The target is a putative phage tail assembly chaperone from Enterobacteriaceae.

Target sequence: MEKIKLCVCGNDIIFEPNQTAYNKFINEMAMDNKVAPAHNYLTRIVATESKEALAEILKRPGAALQLVSKVNDI

Starting nanobody, numbered sequentially along the chain: QVQLQESGGGLVQAGGSLRLSCAASGTDIKLYLMGWYRQAPGKERELVAGINPRGKETYADSVKSRFTISRDNAKNTVYLQMNSLKPEDTAVYYCAADDVFDLEPAYWGQGTQVTVSS

The target and binder complexes are all computer models, so every binding outcome is a prediction rather than a measurement.

## Trial 1: Asn52

Problem: What happens with serine in place of the binder's Asn52, in CDR2?

Solution: A predicted loss. Asn52 hydrogen-bonds to the target's backbone at Ile26, Asn27 and Met29, where a helix gives way to a loop. The serine variant has no reliable pose, perhaps because a short hydroxyl cannot match the amide's reach.

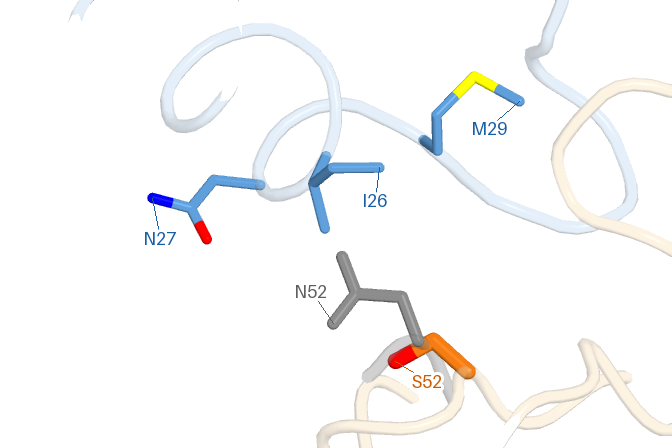
Serine (orange) in place of Asn52 (gray), with the target's Ile26, Asn27 and Met29 (blue). In every panel, a dashed line is a polar contact in that particular model; the text follows the consensus of the predictions, so the two can differ.

## Trial 2: Gly35

Problem: How does the binder fare with tyrosine in place of Gly35, in CDR1?

Solution: The prediction is a loss. Glycine only grazes the target's Met31, and with tyrosine the complex cannot be modeled confidently. The ring may take up space that Met31 needs.

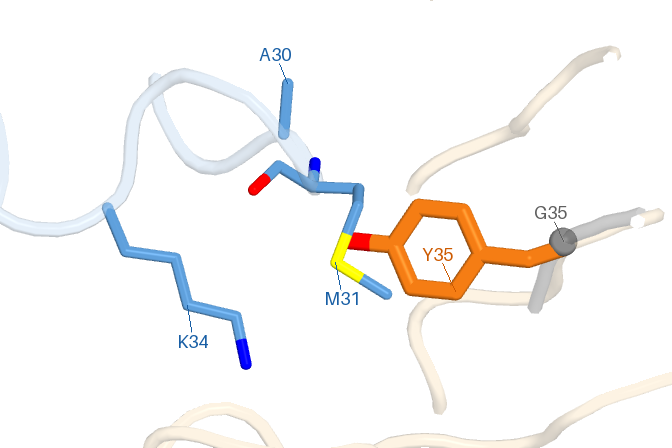
Tyrosine in place of Gly35, with the target's Ala30, Met31 and Lys34.

## Trial 3: Pro53 and Ala106

Problem: What if the binder has leucine in place of Pro53 (CDR2) and aspartate in place of Ala106 (CDR3)?

Solution: Together they bring a predicted gain, and both are carried forward. Leucine rests against the target's Ile26, as proline did, and may suit that hydrophobic side chain better. Position 106 makes no lasting contact either way, and the binder's Lys56 loses its hydrogen bond to the target's Glu28 backbone. Neither edit can be credited alone.

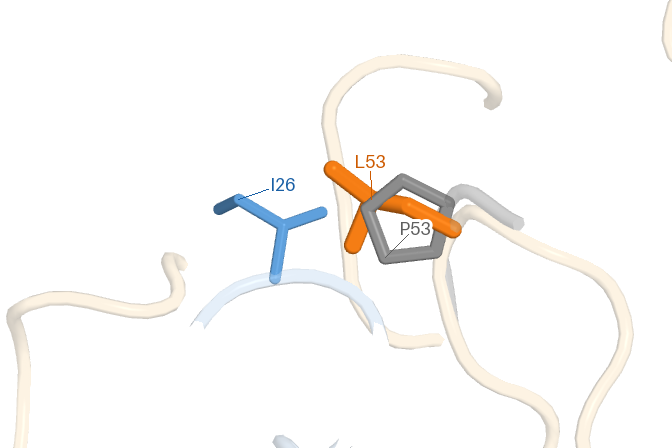
Leucine in place of Pro53, with the target's Ile26.

## Trial 4: Met34

Problem: What does lysine in place of the binder's Met34, in CDR1, do?

Solution: It causes a large predicted loss and leaves the pose uncertain. Met34 hardly meets the target's Met31, so contacts explain little. This position usually points into a nanobody's core, where a charge would be costly.

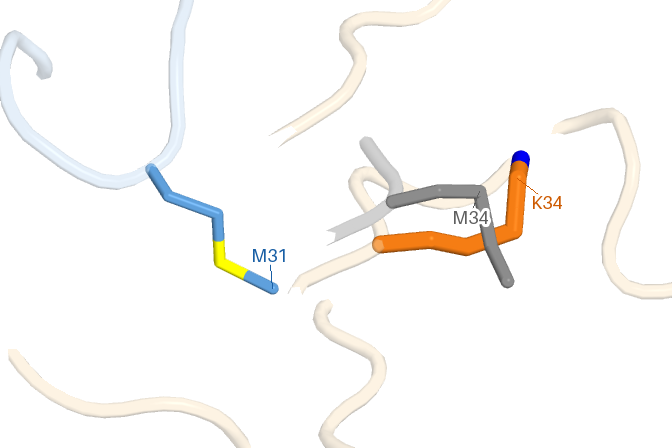
Lysine in place of Met34, with the target's Met31.

## Trial 5: Leu33

Problem: What follows from threonine in place of the binder's Leu33, in CDR1?

Solution: A large loss is predicted. Leucine lies against the target's loop at Met29, Ala30 and Met31, while the threonine variant finds no dependable placement. Threonine is probably too short and polar to cover this greasy patch.

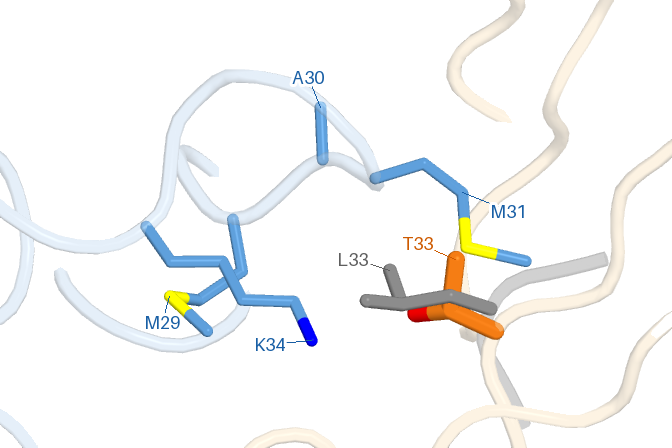
Threonine in place of Leu33, with the target's Met29, Ala30, Met31 and Lys34.

## Trial 6: Gly35

Problem: How about serine in place of the binder's Gly35?

Solution: The predicted loss is large. Glycine's light touch on the target's Met31 gives way to an unsettled complex. Even a small side chain seems unwelcome, whether through crowding or a change in the backbone.

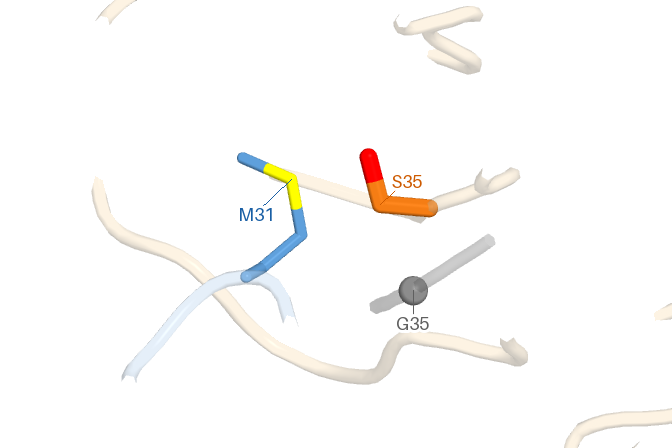
Serine in place of Gly35, with the target's Met31.

## Trial 7: Asp99

Problem: What is the effect of isoleucine in place of the binder's Asp99, in CDR3?

Solution: The models predict a large loss, with no trustworthy pose. Asp99 hydrogen-bonds to the target's Lys34 through its own backbone, which isoleucine could also do in principle. A branched, hydrophobic side chain may instead disturb the loop's shape.

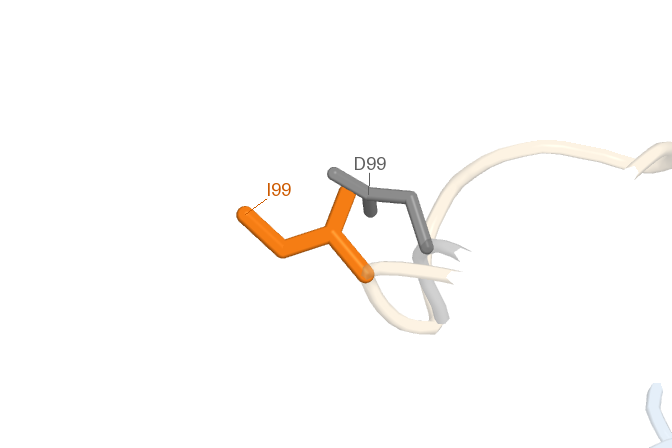
Isoleucine in place of Asp99, with no target residue near enough to draw.

## Trial 8: Arg54

Problem: Where does leucine in place of Arg54, in CDR2, leave the binder?

Solution: With a predicted loss. Arginine lies along the target's Ile26 and Asn27 and hydrogen-bonds to Asn27. Leucine's side chain cannot make that bond, which may be why its complex is poorly defined.

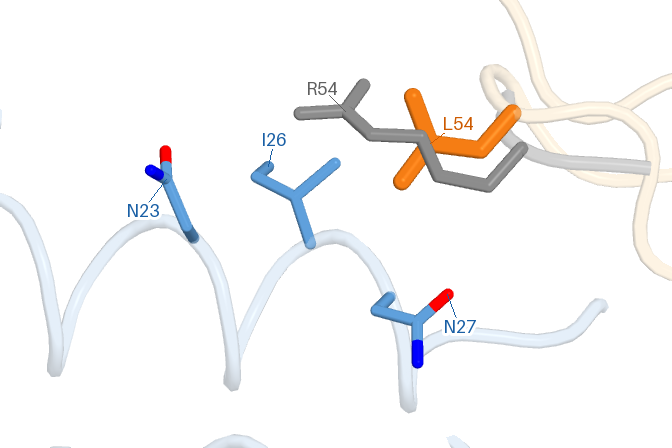
Leucine in place of Arg54, with the target's Asn23, Ile26 and Asn27.

## Trial 9: Arg54

Problem: And with tyrosine in place of the binder's Arg54?

Solution: This is also a predicted loss. Tyrosine keeps the packing against the target's Ile26 and Asn27 but not the hydrogen bond, and the binder's Val100 leaves the target's Met29. Both replacements suggest that arginine's polar tip matters.

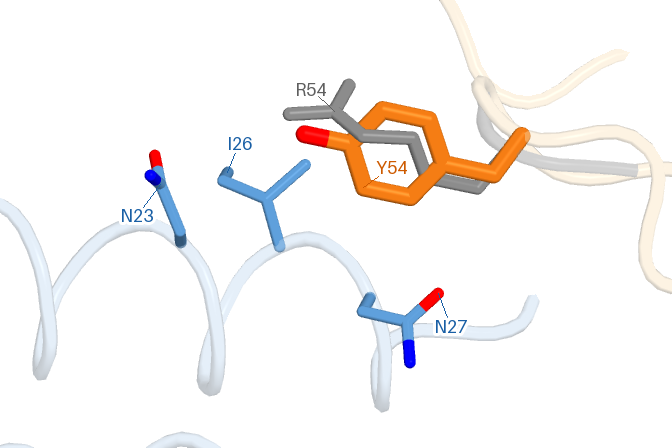
Tyrosine in place of Arg54, with the target's Asn23, Ile26 and Asn27.

## Trial 10: Asp98

Problem: What comes of serine in place of the binder's Asp98, in CDR3?

Solution: A predicted gain, and Ser98 joins the best design so far. A salt bridge to the target's Lys34 becomes a hydrogen bond, while contact with Met31 remains. Lys34 swaps the binder's Asp99 backbone for that of Leu103 as a bonding partner, and the binder's Tyr37 leaves Met31. A neutral hydroxyl may sit more comfortably than a charge beside methionine.

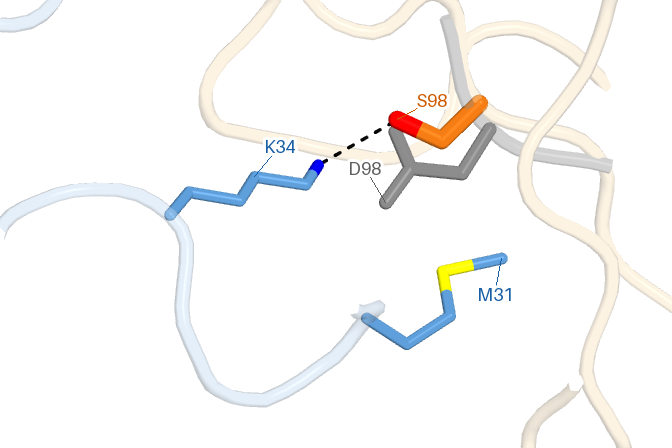
Serine in place of Asp98, with the target's Met31 and Lys34.

## Trial 11: Leu33

Problem: What happens with tyrosine in place of the binder's Leu33?

Solution: The edit brings a large predicted loss. Leucine's fit against the target's Met29, Ala30 and Met31 is replaced by no convincing pose. Since smaller threonine also loses, the site seems to want a medium-sized aliphatic side chain.

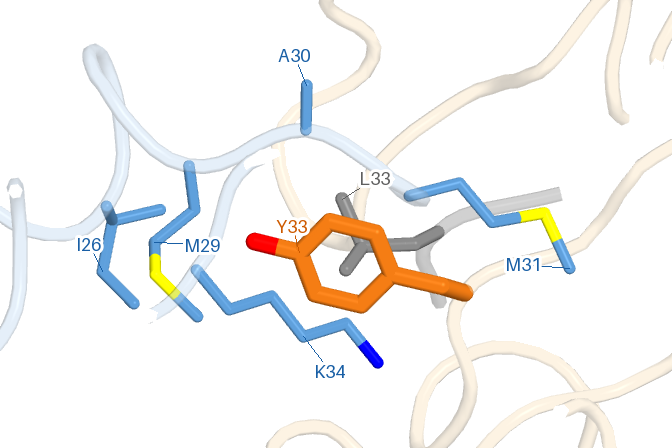
Tyrosine in place of Leu33, with the target's Ile26, Met29, Ala30, Met31 and Lys34.

## Trial 12: Gly35 and Val100

Problem: What if the binder has leucine in place of Gly35 and serine in place of Val100 (CDR3)?

Solution: The pair gives a large predicted loss and an unresolved pose. Valine nestles against the target's Phe25, Ile26 and Met29, a hydrophobic patch unlikely to suit serine, while leucine adds bulk where glycine skims Met31. Either edit could be responsible.

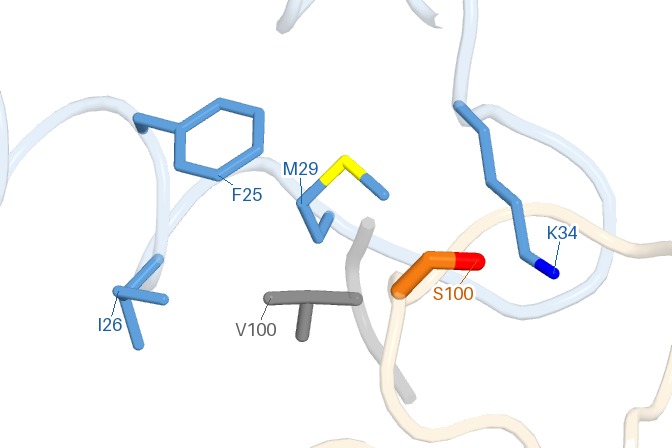
Serine in place of Val100, overlaid on the earlier design's pose, with the target's Phe25, Ile26, Met29 and Lys34.

## Trial 13: Ala97

Problem: How does leucine in place of the binder's Ala97, in CDR3, turn out?

Solution: Predicted binding is essentially unchanged, so alanine stays. Both residues only brush the target's Met31, suggesting that the extra bulk adds little to the interface. The binder's Leu33 picks up contact with the target's Lys34, without evident benefit.

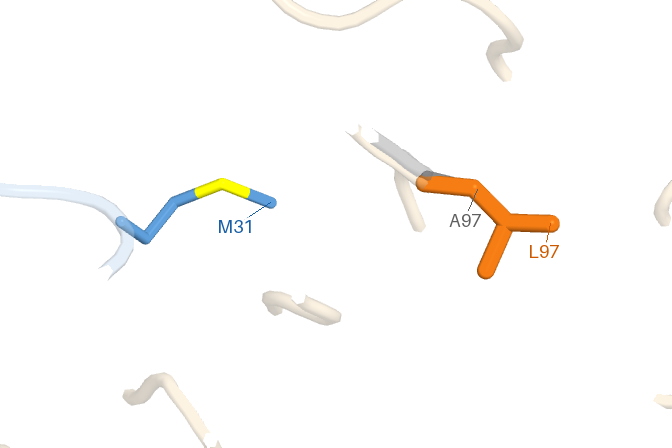
Leucine in place of Ala97, with the target's Met31.

## Trial 14: Leu53

Problem: What does tryptophan in place of the binder's Leu53 do?

Solution: It leads to a large predicted loss. Leucine contacts the target's Ile26, whereas tryptophan settles on Met29. The binder's Leu33, Tyr37 and Lys56 gain contacts, but its Arg54, Val100 and Phe101 lose their packing on the target's Asn27, Ile26 and Phe25, respectively. The big ring seems to lever the binder away from that helix.

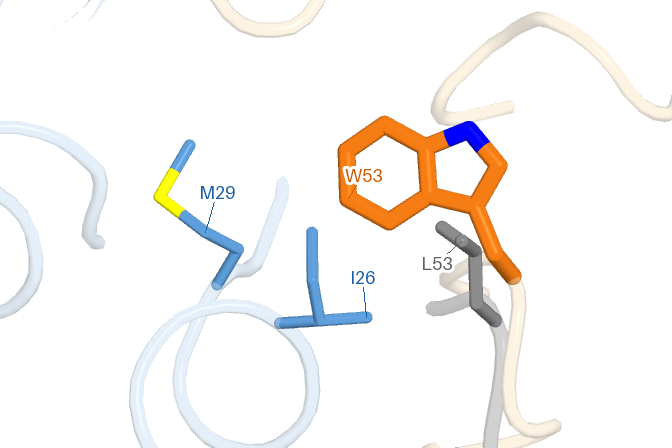
Tryptophan in place of Leu53, with the target's Ile26 and Met29.

## Trial 15: Ser98

Problem: How does the binder respond to arginine in place of Ser98?

Solution: With a large predicted loss. Arginine hydrogen-bonds to the target's Ala30 and Met31 backbone, but puts a positive charge beside Lys34, where serine made a hydrogen bond. The binder's Glu104 gains a salt bridge to that lysine, yet its Asp102 loses a backbone bond there and its Leu33 leaves Met31. Repulsion and crowding probably outweigh the new contacts.

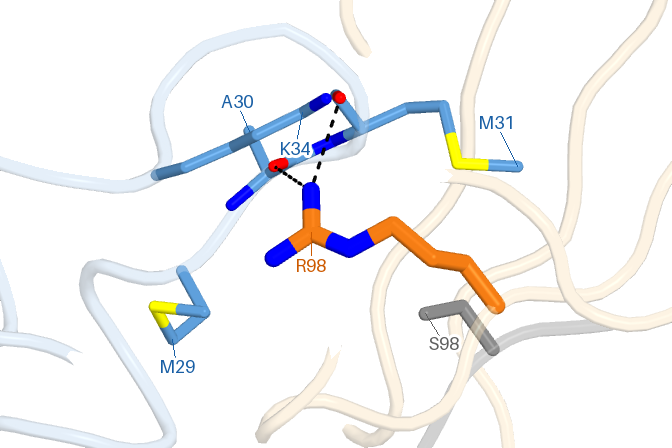
Arginine in place of Ser98, with the target's Met29, Ala30, Met31 and Lys34.

## Trial 16: Phe101

Problem: What about tyrosine in place of the binder's Phe101, in CDR3?

Solution: A gain is predicted, and Tyr101 is kept. The ring still sits against the target's helical residues Phe25, Val68, Ser69 and Asn72, and a new hydrogen bond to Asn72 likely explains the benefit. Elsewhere, the binder's Arg54 gains a bond to the target's Asn23, while its Val100 slips off Ile26 and Met29.

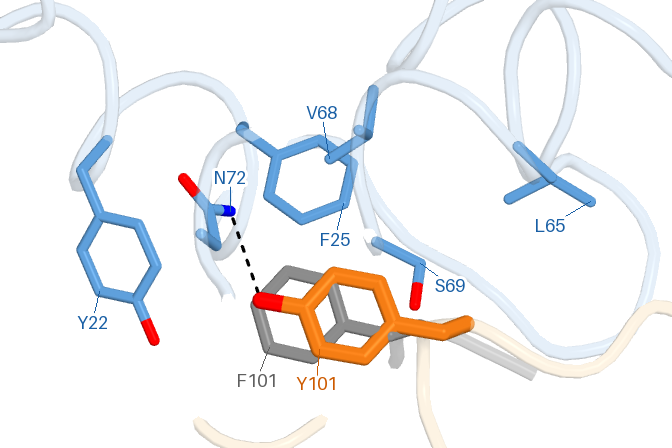
Tyrosine in place of Phe101, with the target's Tyr22, Phe25, Leu65, Val68, Ser69 and Asn72.

## Trial 17: Ala96

Problem: What results from lysine in place of the binder's Ala96, at the base of CDR3?

Solution: The outcome is a predicted loss. Lysine presses on the target's Met31, which alanine scarcely reaches. Despite some other new contacts, the binder's Asp102 and Leu103 lose their backbone bonds to the target's Lys34, and its Tyr101 stops packing against Asn72. The long side chain seems to displace CDR3.

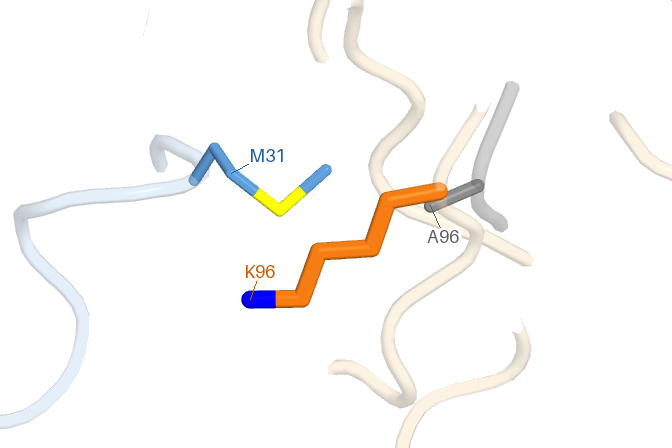
Lysine in place of Ala96, with the target's Met31.

## Trial 18: Gly35

Problem: How does threonine in place of the binder's Gly35 fare?

Solution: It produces a large predicted loss, with no credible pose. Every side chain tried here accompanies a loss, so glycine's value may lie in the room it leaves beside the target's Met31.

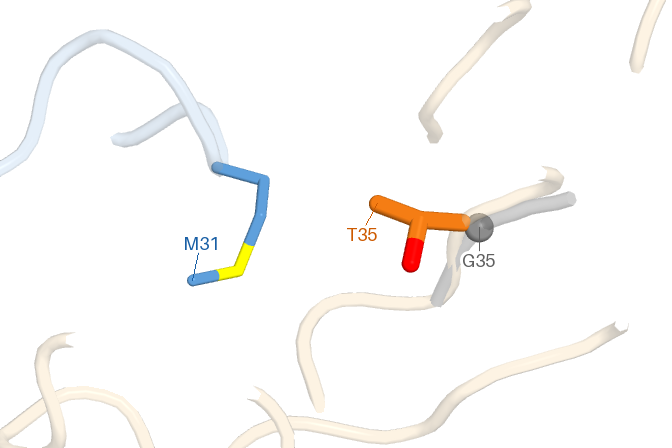
Threonine in place of Gly35, with the target's Met31.

## Trial 19: Asp99

Problem: What happens with serine in place of the binder's Asp99?

Solution: The prediction is a gain, and Ser99 is retained. Both residues make only glancing contact with the target's Lys34, but the binder's neighboring Val100 now packs against Phe25, Ile26 and Met29. The effect looks indirect: small, polar serine may let the loop settle in a way that isoleucine does not.

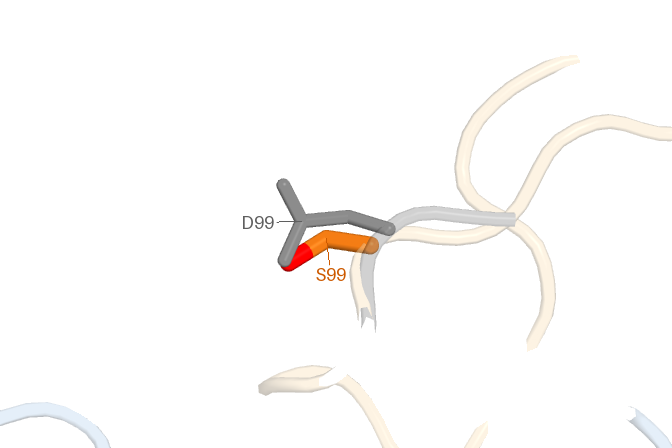
Serine in place of Asp99, with no target residue near enough to draw.

## What the target wants

The best design overall carries Leu53, Ser98, Ser99, Tyr101 and Asp106. It shows a large predicted gain over the start, with moderate confidence in the modeled interface.

Final sequence: QVQLQESGGGLVQAGGSLRLSCAASGTDIKLYLMGWYRQAPGKERELVAGINLRGKETYADSVKSRFTISRDNAKNTVYLQMNSLKPEDTAVYYCAASSVYDLEPDYWGQGTQVTVSS

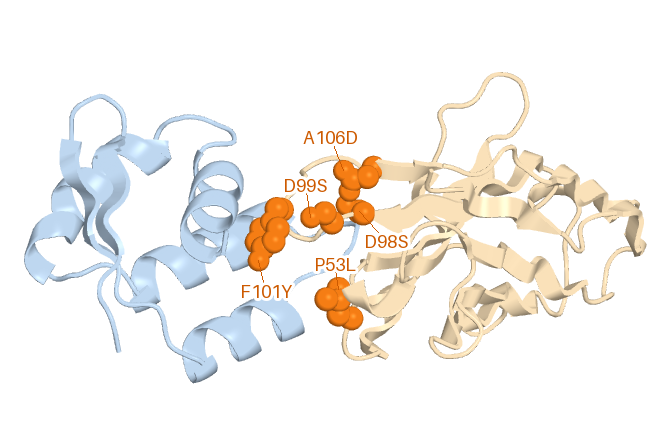
The final complex, with the target in pale blue, the binder in pale orange and side chains that differ from the start as orange spheres.

The predictions favor modestly sized hydrophobic side chains on the binder: Leu33 against the target's Met29 to Met31 loop, Leu53 on Ile26, and Val100 on Phe25, Ile26 and Met29. The binder's Leu47 and Leu103, never varied, add packing on the target's Met31 and Leu65, respectively.

They also favor well-placed polar groups. The binder's Asn52 bonds to the target's backbone, Arg54 to Asn23 and Asn27, and Tyr101 to Asn72, with its ring against Phe25 and Val68. The target's Lys34 is best met by a neutral serine at binder position 98 and the backbone of Asp102 and Leu103, with serine also preferred at 99.

On the binder, the predictions argue against any side chain at position 35, large rings at 33 or 53, threonine at 33, isoleucine at 99, giving up Asn52 or Arg54, and positive charge at 34, 96 or 98.